The target, a calcineurin-like phosphoesterase superfamily protein from an unclassified Butyrivibrio: MNYYTSDLHFECQEIFDRTNRPFKDLDEMKDVIIRNINETVSPNDTLYILGDIACADYDPTIELKEMNCAKVLIKGNHDARWMHHRHFRHQFEEIHSIKAVRENDTKIVLCHYPLAEWDGYWKGYWHFYGHIHNSTEGASLIMSKIKRTVNVGVDVNEFKPKTAAELMNIRKD

The starting design, a 71-residue minibinder: GLEPEEYRFKNGNIELIVEIYDLKDYEDKDDLDLEYAIHIGELKAKGLTDDETIKEFYRYAEKAKELFLNR

Predicted structure:
């Protein structure tokens, strides 16, 4: 079973404050997010993380090891620094900038960034993205008008990973 | 990884960054036939309604796509 999440932002006080995350502090947030992953995703399942695991200056390898599942990274703007570190890369089965997966009789285009145009729209394909958190302005406004696009970030998904079916049900127009 | 081509647009009411990924060399093992993708890098609007903001976005996104295809 594949699960999707993004924008965990471990150790990032600016994001914690800006998105108004409902935790006592960064340590509680991290504990809850990791617990949610381990209670939801089994060891034989795969977690797709659509980027921004932690603050750009923080190596999240310890936290990744605490997630008891197979992991695939779709890179975000905060992850690039750690691509040269073997212990970080070894936490993932695969690492991509953009990837398509086949689920629920369709294809899903995975990218950290919200895409306003991709070839799959006219073919009935879906797009899962992160990056914009719980924003309701700018890119969020545009994405709200594009069918079959879903924000998988923790800020709009109860800080829990979700299956493609659950995420698609959010946008069933 | 991929690095996008970046296109910046600004007037008195809007600041927009459009990023376009060239996917021609990014082989898709799962039958994904994408030659490019358009990312909304930044969109800030002042003094515009939601409908006006959407209209301005698509106007500039079309310009960015034309520049990208002719690069």

The site centered on a target loop running from Tyr113 to Asp119. The binder's third strand lay along it, with Ile38 and Ile40 making backbone hydrogen bonds. The binder's helix covered target Leu141 and Ile142, while its loops reached target Ile98. Throughout, residues numbered up to 71 are the binder's, and higher numbers are the target's.

All structures and effects on binding were computed rather than measured, each verdict reflecting how a structure prediction model rated the interface. Each variant was built on and compared with the baseline, the best design up to that point.

The first variant was Y26M+I38S. Loop residue Tyr26 had rested on target Ile98 and hydrogen-bonded to its backbone, while Ile38 had paired with the backbone of Ala116 and Glu117 and lain against Glu117. Predicted affinity decreased. Met26, lacking a hydroxyl, kept only the packing, and Ser38 kept only the bond to Ala116. Serine favors strands less than isoleucine does, which may have loosened the pairing.

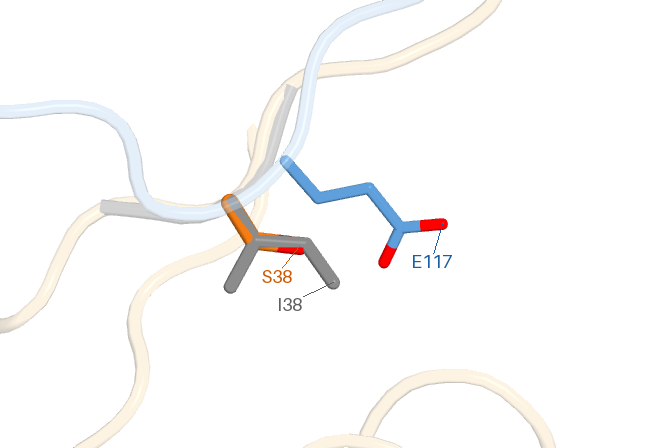
I38S beside target Glu117, with the old side chain gray, the new one orange and the target blue. The close-ups each come from a single predicted structure, whose polar contacts are dashed; only those that persist from model to model count as bonds in the text.

I54M+K65E changed the binder's helix, where Ile54 had touched target Leu141, Ile142 and Lys145, and Lys65 had formed a salt bridge with Glu117. The predicted effect was strongly negative. Met54 lost Leu141, Glu65 put a negative charge beside Glu117, and binder Tyr36 lost its hold on that glutamate. Charge repulsion was a likely contributor.

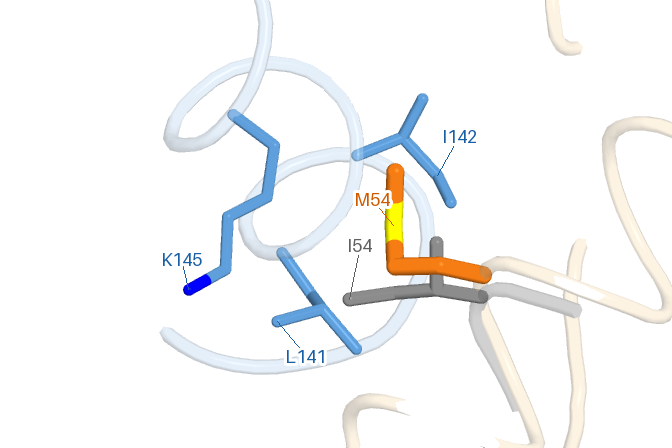
I54M with target Leu141, Ile142 and Lys145.

Next came L32V+L43F+T53H. Loop residue Leu32 had grazed target Ala100 and Lys107, strand residue Leu43 had covered Gly138 and Ile142, and helix residue Thr53 had met Leu141. The variant was far inferior by the score. Val32 settled against Ile98, Lys99 and Ala100, and both new rings kept the old partners, but binder Ile38 and Ile40 lost their backbone bonds to Glu117 and Pro114. Added bulk may have shifted the strand.

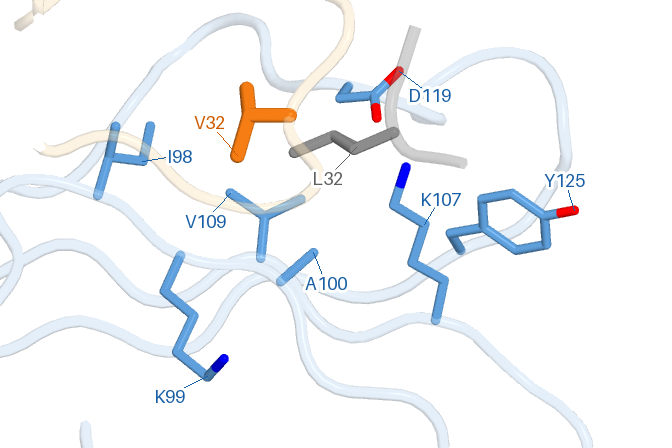
L32V with target residues including Ile98, Lys99, Ala100 and Lys107.

Y21K+I38L replaced Tyr21, which had brushed target Tyr113 from the second strand, and Ile38, the partner of Ala116 and Glu117. Predicted affinity fell sharply. The model could not place the binder reliably, so no new contacts could be read. Losing either the aromatic ring or isoleucine's strand-favoring beta branch could have been responsible.

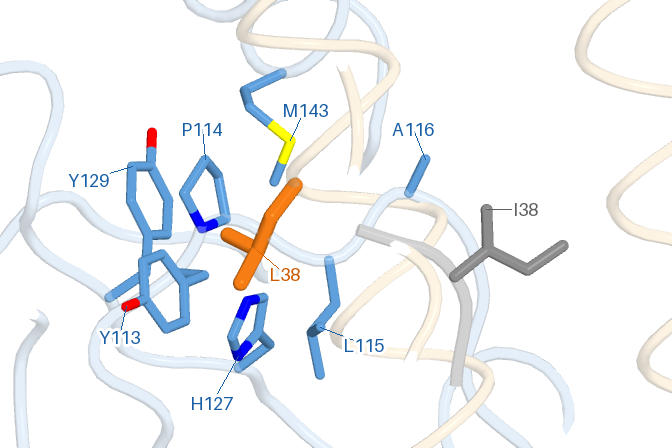
I38L overlaid on the baseline pose, with target residues including Tyr113, Pro114, Leu115 and Ala116.

I38K+K65Y altered two partners of target Glu117, which Ile38 had held by backbone bonding and packing, and Lys65 by charge. This was predicted to weaken binding greatly, and no dependable binding geometry emerged. Tyrosine cannot make the salt bridge, and a lysine on the strand apparently offered no substitute.

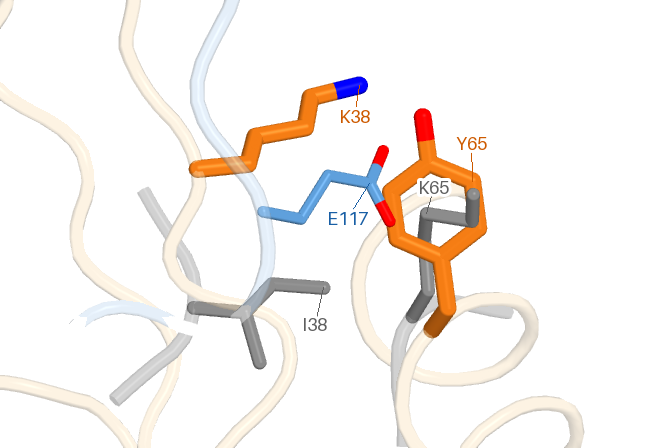
I38K+K65Y overlaid on the baseline pose beside target Glu117.

In E19Y+I40V+F57W, second-strand Glu19 had lacked a steady partner. Ile40 had bonded to the backbone of target Pro114 and touched Ala116, Ala139 and Ile142, while helix residue Phe57 had shared Ala116 and Ile142. Predicted affinity increased, and this became the baseline. Val40 kept its predecessor's contacts and added Met143, Trp57 covered the same pair as before, and Tyr19 found no steady contact. The smaller valine may have seated better in this hydrophobic patch, although no mutation was tested alone.

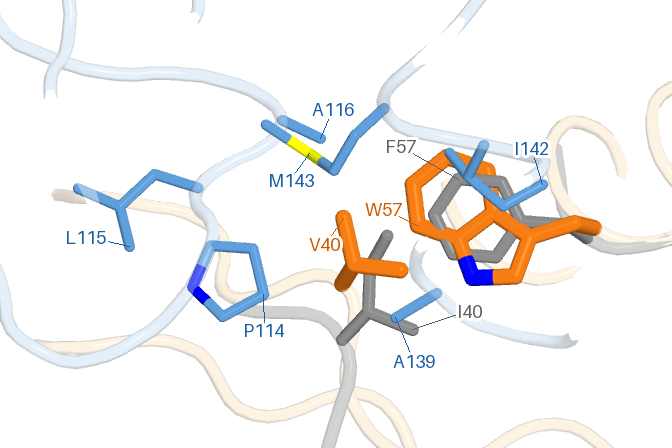
I40V+F57W with target Pro114, Leu115, Ala116, Ala139, Ile142 and Met143.

T53I+Y58W changed two helix residues: Thr53 had leaned on target Leu141, and Tyr58 had only just reached Ile146. The variant was superior by the score and was carried forward. Ile53 stayed on Leu141, and Trp58 lay against Ala116 and Ile146. Greater burial of nonpolar surface probably outweighed the loss of binder Asp31's salt bridge to Arg102 and Val40's contact with Met143.

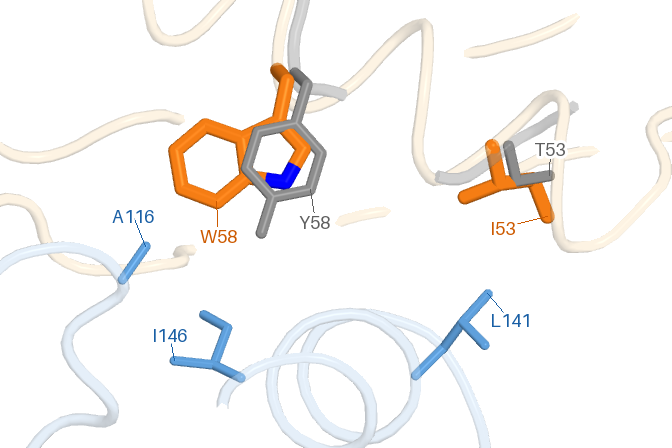
T53I+Y58W with target Ala116, Leu141 and Ile146.

L23P+A37V+W58I followed. Loop residue Leu23 had skimmed target Ile98, strand residue Ala37 had sat on Leu115, and Trp58 had spanned Ala116 and Ile146. Predicted affinity decreased steeply, and the binder's placement became uncertain. A backbone constrained by proline, crowding at position 37 and loss of the large ring were all plausible causes.

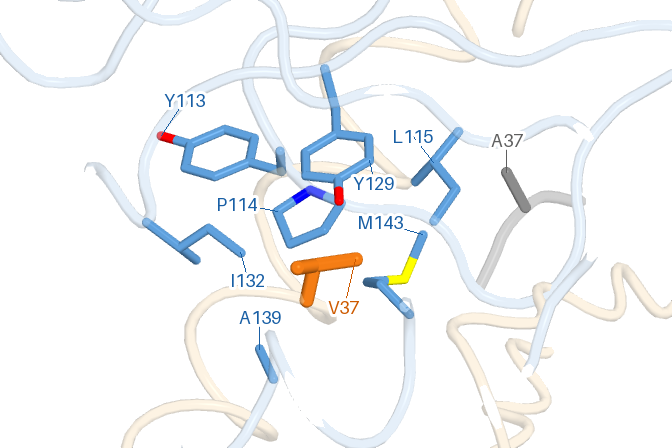
A37V overlaid on the baseline pose, with target residues including Tyr113, Pro114 and Leu115.

L2D+D28E+L34K was confined to the binder's loops. Leu2 had touched target Ser97 and Ile98, Asp28 had hydrogen-bonded to His96, and Leu34 had lain along Glu117, Trp118 and Asp119. Predicted affinity was essentially unchanged, so the baseline stayed. Asp2 and Glu28 had no steady partners, and binder Tyr26 let go of Ile98, but Lys34 formed a salt bridge with Glu117. Gains and losses may have canceled.

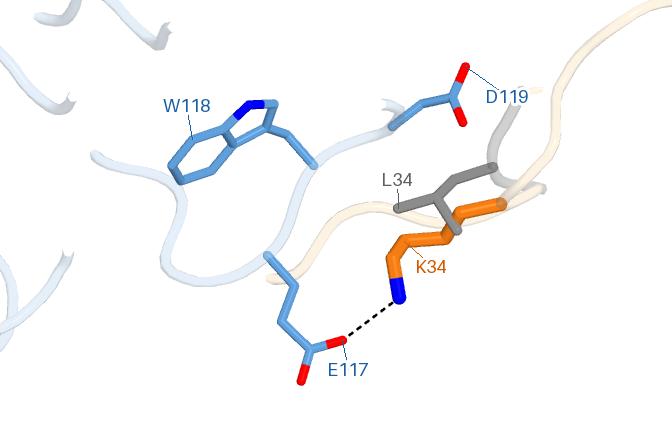
L34K with target Glu117, Trp118 and Asp119.

L34K+V40I+A61V repeated that lysine beside target Glu117 to Asp119. It also replaced Val40, which had nestled among Ala116, Ala139 and Ile142, and helix residue Ala61, which had no steady target contact. The predicted effect was large and negative. Lys34 again bridged to Glu117, Ile40 kept valine's contacts and added Met143, and Val61 stayed unengaged. Binder Tyr26 lost hydrogen bonds, but it had in the previous variant too, so the contacts did not explain the drop.

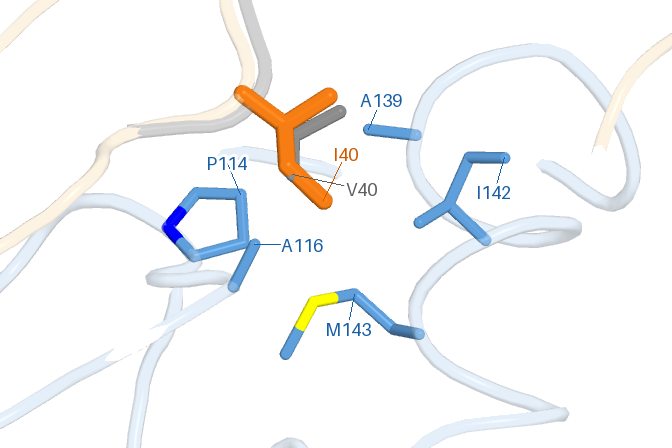
V40I with target Pro114, Ala116, Ala139, Ile142 and Met143.

L43E+I54V+K65E replaced Leu43 on target Gly138 and Ile142, Ile54 on Leu141 and Lys145, and Lys65 opposite Glu117. It was far inferior by the score, and no trustworthy complex was obtained. On the baseline geometry, one new carboxylate would have faced a nonpolar surface and the other a like charge, both probably costly.

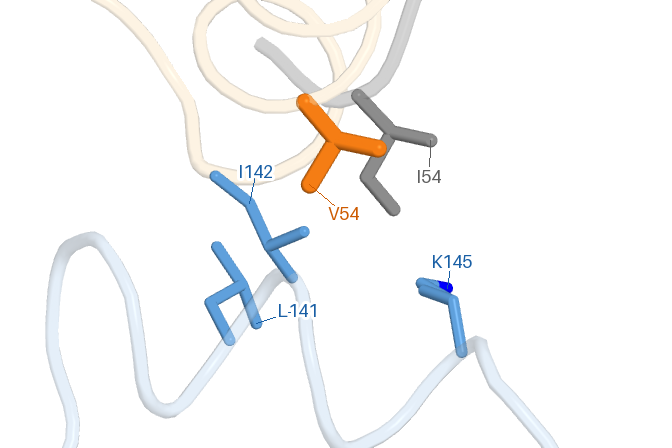
I54V overlaid on the baseline pose, with target Leu141, Ile142 and Lys145.

G41P+I54V paired the same change at Ile54 with one at strand residue Gly41, which had lightly touched target Ala139. Binding was predicted to weaken markedly. Pro41 still only grazed Ala139, while Val54 kept Leu141 and traded Lys145 for Ile142. These modest shifts explained little, though proline's rigidity and missing amide hydrogen may have suited the strand poorly.

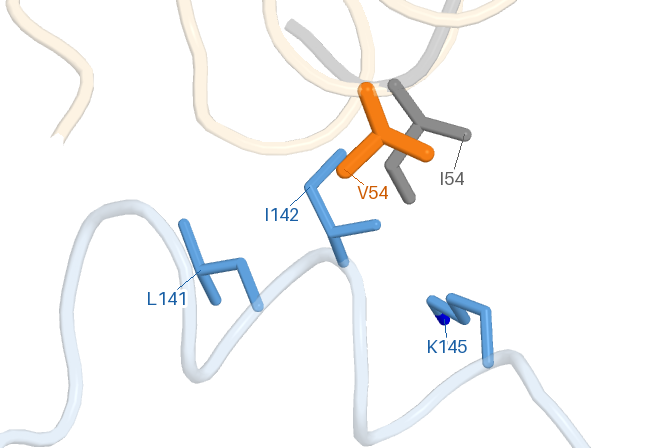
I54V with target Leu141, Ile142 and Lys145.

In L2D+H39A+W57F, Leu2 had contacted target Ser97 and Ile98, strand residue His39 had rested on Tyr113 and Pro114, and Trp57 had covered Ala116 and Ile142. The predicted effect was positive, making this the baseline. Asp2 now hydrogen-bonded to Ser97, and both it and binder Glu3 formed salt bridges with Lys75. Phe57 kept tryptophan's partners. Ala39 made only glancing contact, while binder Tyr19 reached Tyr113 and Tyr21 reached Cys111. Since Asp2 had found no partner earlier, its value probably depended on context, perhaps a closer approach allowed by the small alanine.

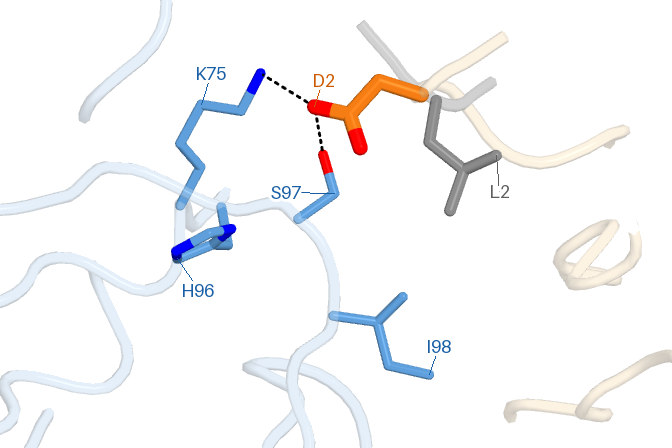
L2D with target Lys75, His96, Ser97 and Ile98.

Y21E+Y36S exchanged two strand tyrosines. Tyr21 had by now lain against target Ser97, Ile98, Cys111 and Leu115, and Tyr36 had hydrogen-bonded to Glu117. Predicted affinity dropped heavily, and the model settled on no reliable arrangement. Glutamate likely suited the largely nonpolar patch poorly, and serine was probably too short to reach Glu117.

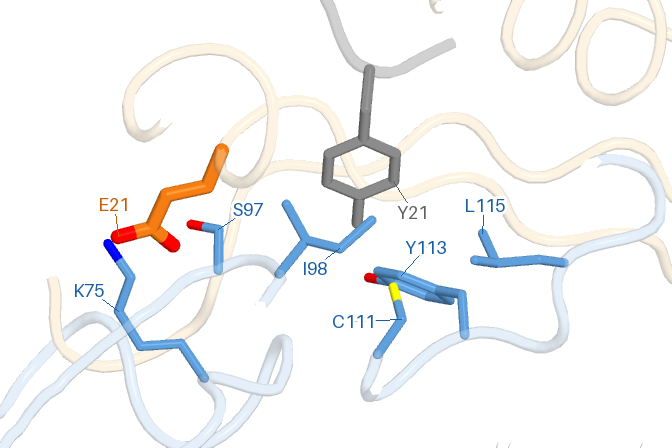
Y21E overlaid on the baseline pose, with target residues including Ser97, Ile98, Cys111 and Leu115.

D2S+Y19L+D33E changed Asp2, the partner of target Lys75 and Ser97, and Tyr19, the partner of Tyr113. Loop residue Asp33 had bridged to Lys123 and made a backbone hydrogen bond to Asp119, despite their like charges. The predicted effect was neutral, and the baseline was retained. Ser2 merely brushed Ser97, Leu19 kept Tyr113, and Glu33 kept both bonds without the close like charge. Reduced repulsion may have offset the lost Asp2 bonds.

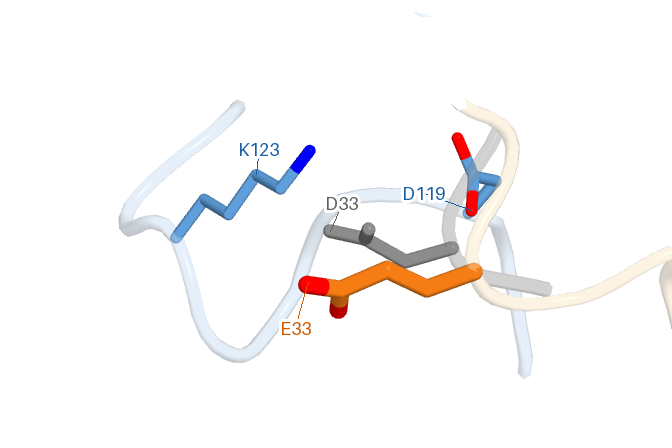
D33E with target Asp119 and Lys123.

D33N+V40Q replaced Asp33, beside target Asp119 and Lys123, and Val40, which had bonded to Pro114 and touched Ala139. It was predicted to weaken binding. Asn33 retained the backbone bond but lost Lys123, while Gln40 kept valine's contacts and added Ile142. The missing salt bridge, or the cost of burying a polar amide among nonpolar residues, could have accounted for this.

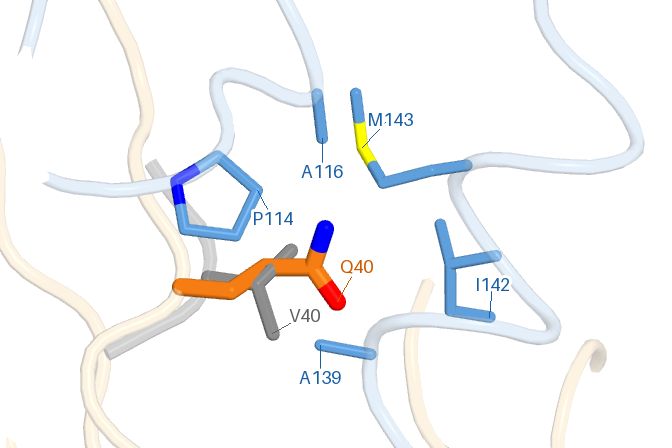
V40Q with target Pro114, Ala116, Ala139, Ile142 and Met143.

The best design overall was the baseline established by L2D+H39A+W57F, far superior to the start by the score and with a confidently modelled interface. It carried L2D+E19Y+H39A+I40V+T53I+Y58W, position 57 having returned to phenylalanine.

Its sequence: GDEPEEYRFKNGNIELIVYIYDLKDYEDKDDLDLEYAIAVGELKAKGLTDDEIIKEFWRYAEKAKELFLNR

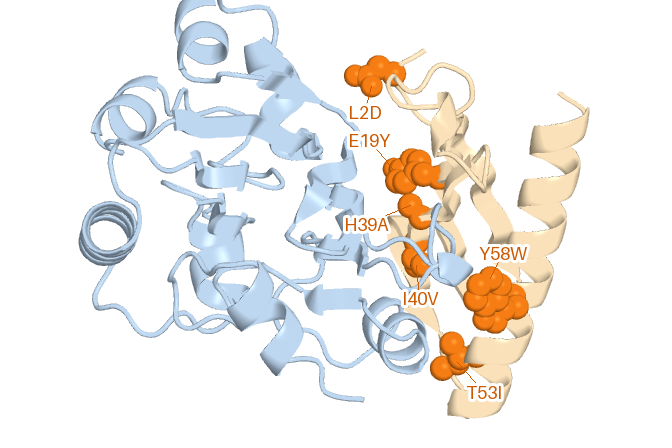
The final complex, with the target pale blue, the binder pale orange and side chains that differ from the start as orange spheres.

Against this target, the predictions favored a binder strand paired with the backbone of target Pro114, Ala116 and Glu117, carrying beta-branched Ile38 and Val40 between small residues at 37, 39 and 41. They favored nonpolar Leu43, Ile53 and Ile54 over the target helix around Leu141 and Ile142, aromatic rings at 57 and 58 beside Ala116, and Tyr21 against Ile98 and Leu115. Around this core, they preferred Lys65 and Tyr36 as partners for target Glu117 and an acidic residue at 33 for Lys123, while binder positions 2 and 19 appeared more tolerant.

The disfavored variants put an acid at binder position 65, polar or charged residues at 38, 40 or 43, a charge at 21, or proline at 23 or 41, or they replaced Ile54. Because mutations always came in groups, each of these preferences remained an inference from combined predicted effects.